# Nanobody mutations against a 4-hydroxybenzoyl-CoA thioesterase

The target was 4-hydroxybenzoyl-CoA thioesterase from Actinomycetes: MLAGMEYTSADFPLHWPVQTRWTDNDMFGHLNNAIYYQLFDTAINAWIDTRVGVDPMTAPWLGVVAESSCRYLAELKFPSDLVVGLAVTRLGTSSVTYRTGLWADGGPVAAVGTWVHVYVDRENRKSMPIPGAIRELLATITLE

The starting nanobody, numbered sequentially, was: EVQLVESGGGLVQAGGSLRLSCVASGIAISKHRMAWYRQPPGNERDWVATINKDLTIYADSVKGRFTVSRDNAKNTLYLQMNSLEPEDTATYYCWDFKTRIWGQGTLVTVSS

All structures and effects on binding described here were computed, not measured.

1. The first variant mutated the binder's CDR2 with Asp54 to Ser, Leu55 to Gly and Thr56 to Ala, and ranked higher than the start. Ser54 packed against the target's helical Ala139, whereas the aspartate had made no steady contact. Leu55 had rested on target Ala139 and Thr140, but glycine only grazed Thr140; position 56 made no lasting contact either way. No mutation could be credited alone, and all three entered the running best.

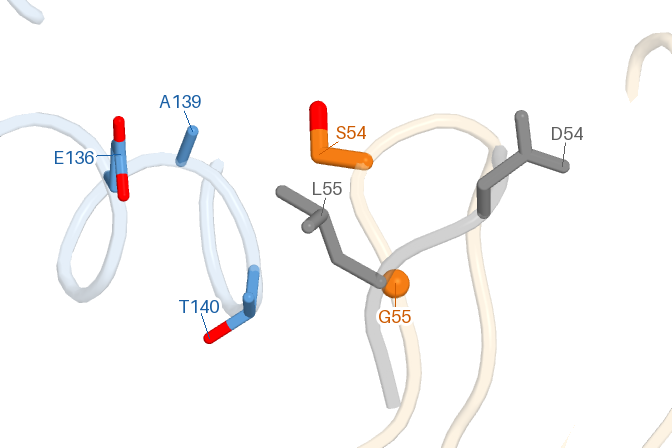
Leu55 to Gly and Asp54 to Ser near target Ala139 and Thr140, with old side chains gray, new ones orange and target residues blue. The close-ups each come from a single predicted structure, whose polar contacts are dashed; the description keeps to bonds found in a majority of the models.

2. Gly55 to Tyr and Ile57 to Val in CDR2, with Arg100 to Glu in CDR3, scored far below the running best. No reliable pose emerged. Arg100 had formed a salt bridge with the target's Asp11, so glutamate may have replaced attraction with repulsion, although the other mutations could also have contributed.

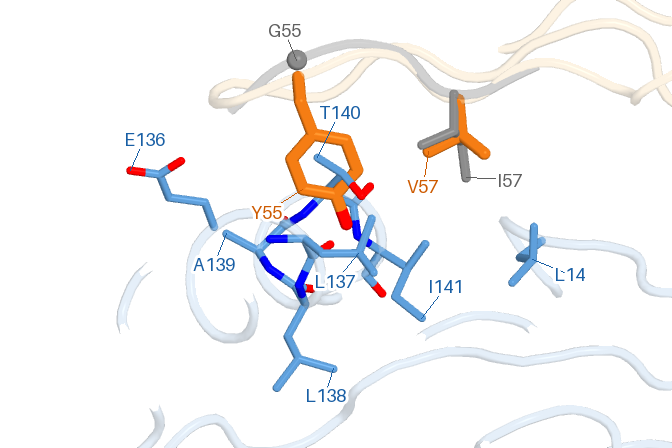
Ile57 to Val and Gly55 to Tyr, overlaid on the earlier pose near target Leu14 and Thr140.

3. Lys53 to Leu in CDR2 and Phe97 to Ser in CDR3 came out far behind in the prediction, without a dependable pose. Lys53 had only brushed the target's Glu144, but Phe97 had packed against target Asp11, Phe12 and Pro13. A small, polar serine would probably leave that surface uncovered.

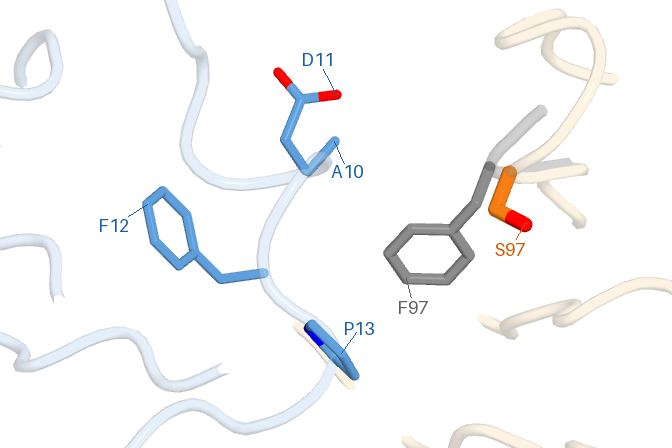
Phe97 to Ser, overlaid on the earlier pose beside target Asp11, Phe12 and Pro13.

4. Gly55 to Ala with Ile57 to Asn ranked about level with the running best. Ala55 packed on target Thr140. Asn57 kept isoleucine's contact with target Leu14 and traded packing on Thr140 for hydrogen bonds to it and target Arg51. Losses elsewhere, including the bond from binder Trp47 to the backbone of target Pro13, may have offset these gains. Neither mutation was kept.

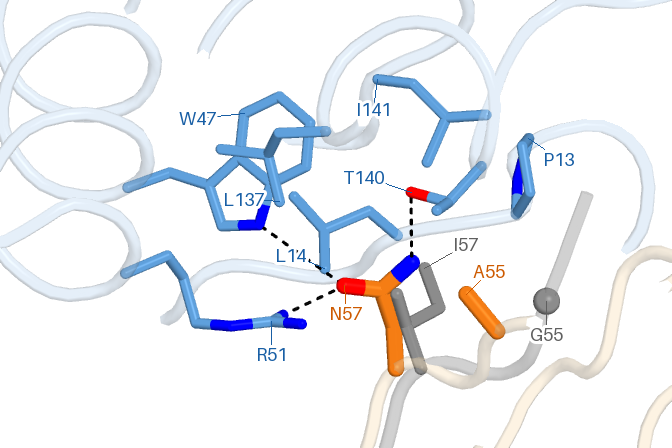
Ile57 to Asn and Gly55 to Ala near target Leu14, Arg51 and Thr140.

5. Phe97 to Trp, on its own, was predicted to be severely damaging. The complex could not be modelled with confidence. Aromatic character was evidently insufficient here, and the larger indole may not have fitted where the phenyl ring had lain against target Asp11 to Pro13.

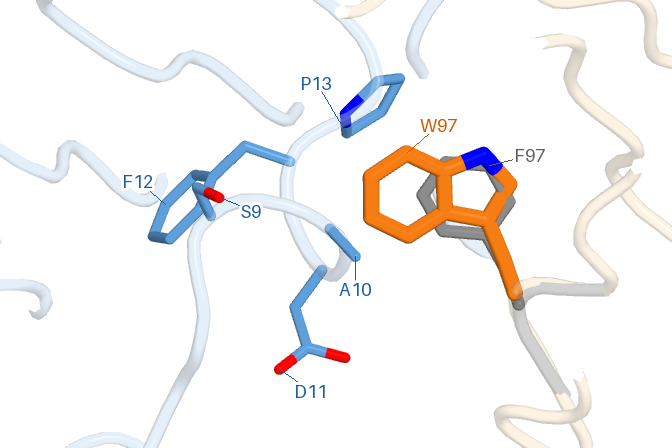
Phe97 to Trp, overlaid on the earlier pose beside target Ser9 to Pro13.

6. A variant combining Ser54 to Asn, Ile57 to Leu and Phe97 to Tyr ranked far lower. Its placement was uncertain, leaving no new contacts to interpret. Tyrosine's hydroxyl may have suited the site by target Pro13 poorly, but the mutations also altered side chains that had touched target Ala139, Leu14 and Thr140.

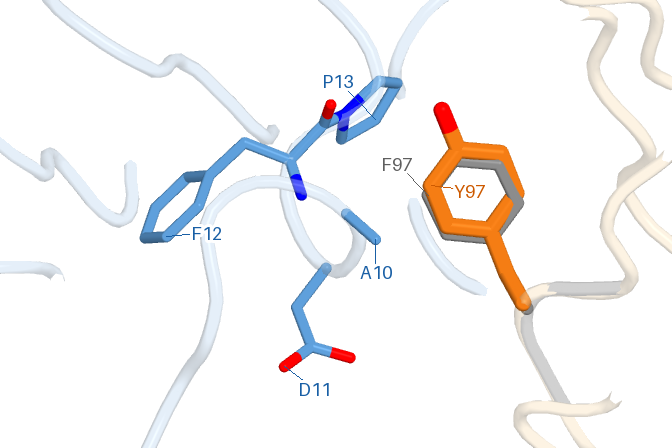
Phe97 to Tyr, overlaid on the earlier pose beside target Ala10 to Pro13.

7. Ser54 to Arg with Ile57 to Val scored above the running best. Arg54 still packed on target Ala139, with no salt bridge. The shorter Val57 stayed against target Leu14 and met Ile141 instead of Thr140, plausibly a better hydrophobic match. Binder Lys63 gained packing on target Arg51, while binder Arg33 lost a contact with target Pro13. Both mutations were carried forward, their contributions unresolved.

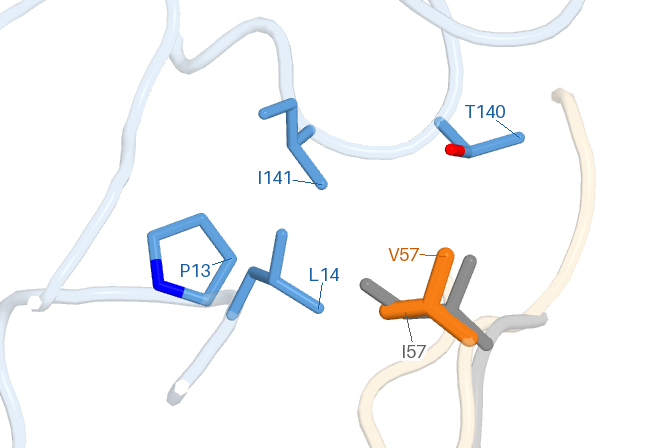
Ile57 to Val among target Pro13, Leu14, Thr140 and Ile141.

8. Arg33 to Leu in CDR1, Asn52 to Thr in CDR2 and Phe97 to Val together came out far behind in the prediction. Arg33 and Asn52 had hydrogen-bonded to the backbone of target Thr142 and Ala139, respectively. Both bonds disappeared, although Thr52 still packed on target Thr140. Val97 lost the ring's packing and merely skimmed target Ala10 and Leu143. Any of these losses could have mattered.

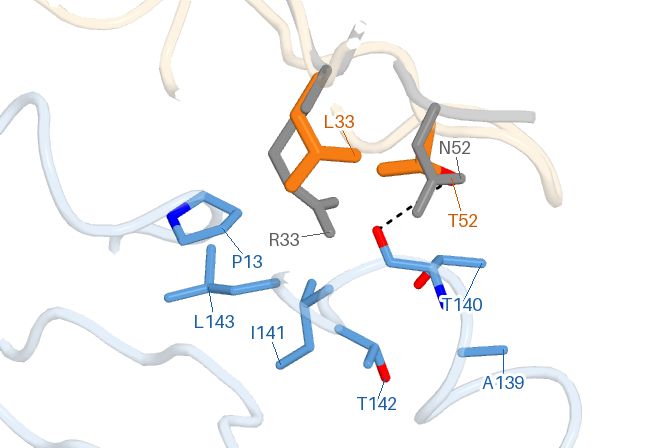
Arg33 to Leu and Asn52 to Thr beside target Ala139 to Leu143.

9. Gly55 to Ser with Phe97 to Glu scored far below the running best and gave no trustworthy pose. Glutamate would have put a negative charge near the target's Asp11 while removing the ring that covered Pro13. This seemed the likelier cause, though Ser55 was not tested alone.

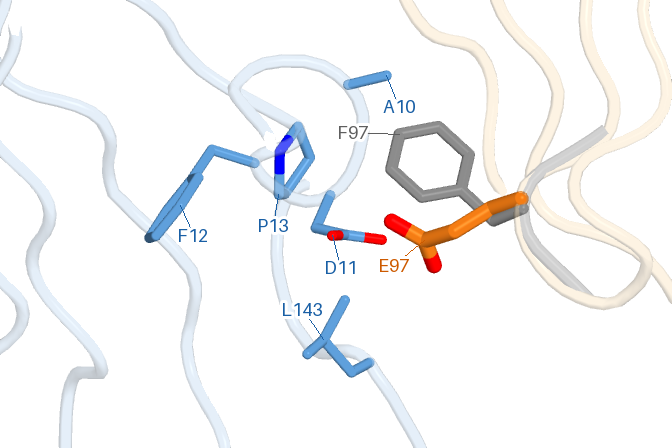
Phe97 to Glu, overlaid on the earlier pose near target Asp11 and Pro13.

10. The single mutation Gly55 to Lys ranked far lower. Glycine had scarcely touched target Thr140, and lysine yielded no reliable pose, so contacts did not explain the result. Because leucine and alanine had both been accommodated in earlier designs, lysine's charge or reach may have mattered more than simply having a side chain.

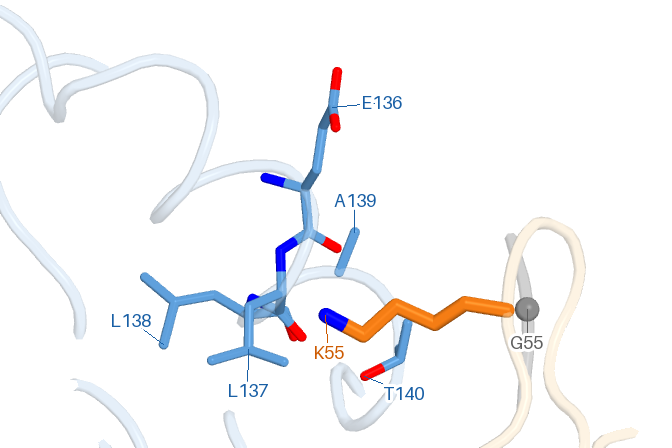
Gly55 to Lys, overlaid on the earlier pose near target Glu136 to Thr140.

11. Arg33 to Pro was predicted to be highly advantageous. Proline kept the packing on target Leu143 but gave up arginine's hydrogen bond to the backbone of target Thr142. Binder Asn52 now bonded to that backbone, and binder Phe97 reached Leu143. The compact ring may have made room for these neighbors or stiffened CDR1. This variant became the running best.

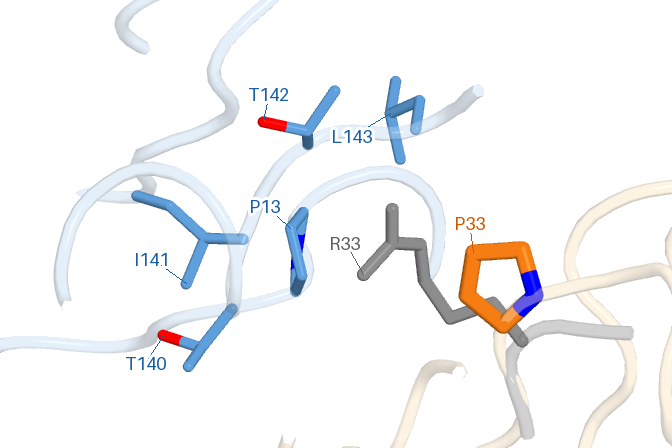
Arg33 to Pro near target Thr142 and Leu143.

12. Gly55 to Asp, Tyr58 to His and Phe97 to Pro together ranked far lower, with no credible pose. Gly55 and Tyr58 in CDR2 had only brushed target Thr140 and Arg51, whereas Phe97 had spanned target Asp11 to Pro13 and Leu143. Proline probably could not cover that surface and may have distorted CDR3, but its effect was not isolated.

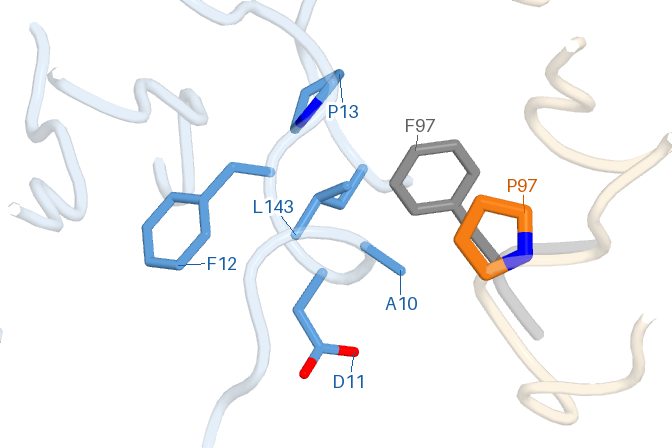
Phe97 to Pro, overlaid on the earlier pose near target Phe12, Pro13 and Leu143.

13. Pro33 to Arg with Arg54 to Asp scored far below the running best. Arg33 regained its bond to the backbone of target Thr142, while binder Asn52 lost its own and binder Phe97 left target Leu143. This reversal supported the idea that arginine hindered its neighbors. Asp54 still packed on target Ala139, though its opposite charge may also have played a part.

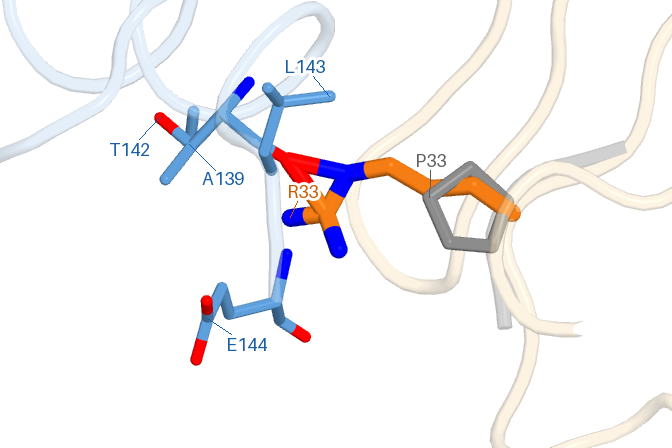
Pro33 to Arg near target Thr142, Leu143 and Glu144.

14. Asn52 to Ser, Arg54 to Lys and Gly55 to Ser came out behind in the prediction. Asn52 had hydrogen-bonded to the backbone of target Ala139, Thr140 and Thr142; the shorter serine retained only packing on Thr140. Lys54 made no steady contact, Ser55 stayed marginal, and binder Val57 lost target Ile141. A new bond from binder Tyr37 to the backbone of target Ser9 apparently did not compensate.

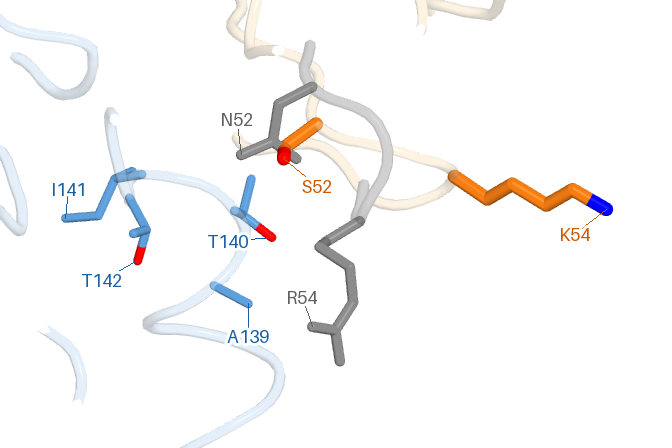
Asn52 to Ser and Arg54 to Lys beside target Ala139 to Thr142.

15. Asn52 to Pro alone ranked lower than the running best. Proline packed on target Thr140 but had no amide to reproduce the backbone hydrogen bonds. Binder Arg54 and Val57 also lost their hold on target Ala139 and Leu14, respectively, although binder Tyr37 again bonded to target Ser9. Asparagine thus appeared to help seat CDR2.

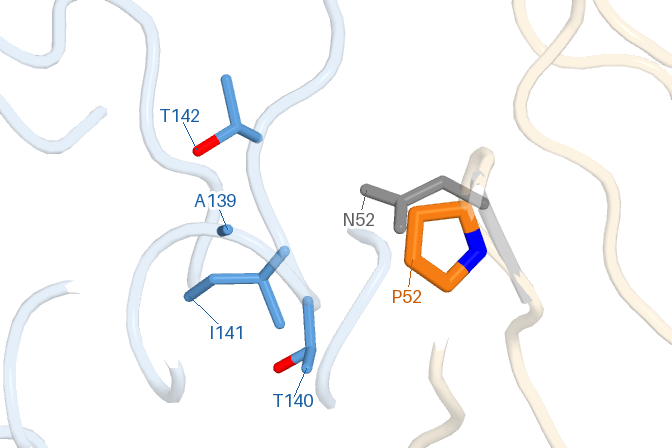
Asn52 to Pro beside target Ala139 to Thr142.

The best design overall was variant 11, which carried Pro33, Arg54, Gly55, Ala56 and Val57. It ranked far higher than the start, with a confidently predicted interface: EVQLVESGGGLVQAGGSLRLSCVASGIAISKHPMAWYRQPPGNERDWVATINKRGAVYADSVKGRFTVSRDNAKNTLYLQMNSLEPEDTATYYCWDFKTRIWGQGTLVTVSS

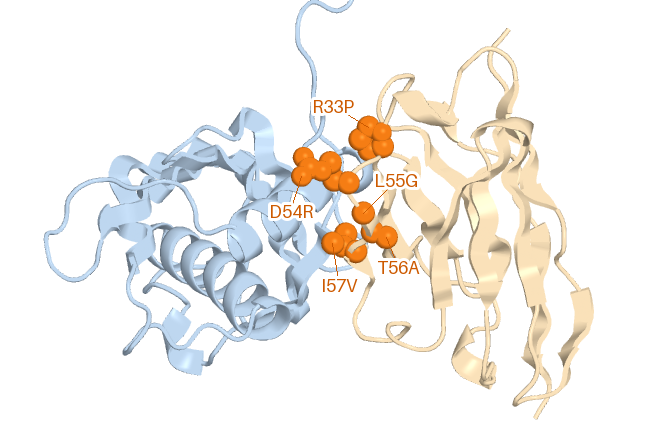
The final complex, with the target pale blue, the binder pale orange and the mutated side chains as orange spheres.

The predictions favored a binder that joined two stretches of the target, Ala10 to His15 and Ala139 to Leu143. Along the first, binder Tyr37 hydrogen-bonded to His15, Trp47 and Thr50 to the Pro13 backbone, and Trp95 to the Ala10 backbone. Binder Arg100 and Asp60 formed salt bridges with target Asp11 and Arg51. Of these binder residues only Arg100 was varied, and never alone.

Along the second stretch, the predictions favored compact proline at binder position 33 against Leu143 and an asparagine amide at 52 to bond with the backbone. Arg54 against Ala139, Gly55 and a small hydrophobic Val57 between Leu14 and Ile141 were favored too, though introduced only in combinations. Phenylalanine at 97 bridged both stretches, and every variant replacing it ranked far lower. Single mutations argued against Trp97, Lys55, Pro52 and keeping Arg33; combined ones suggested, less firmly, avoiding acidic side chains near the target's Asp11.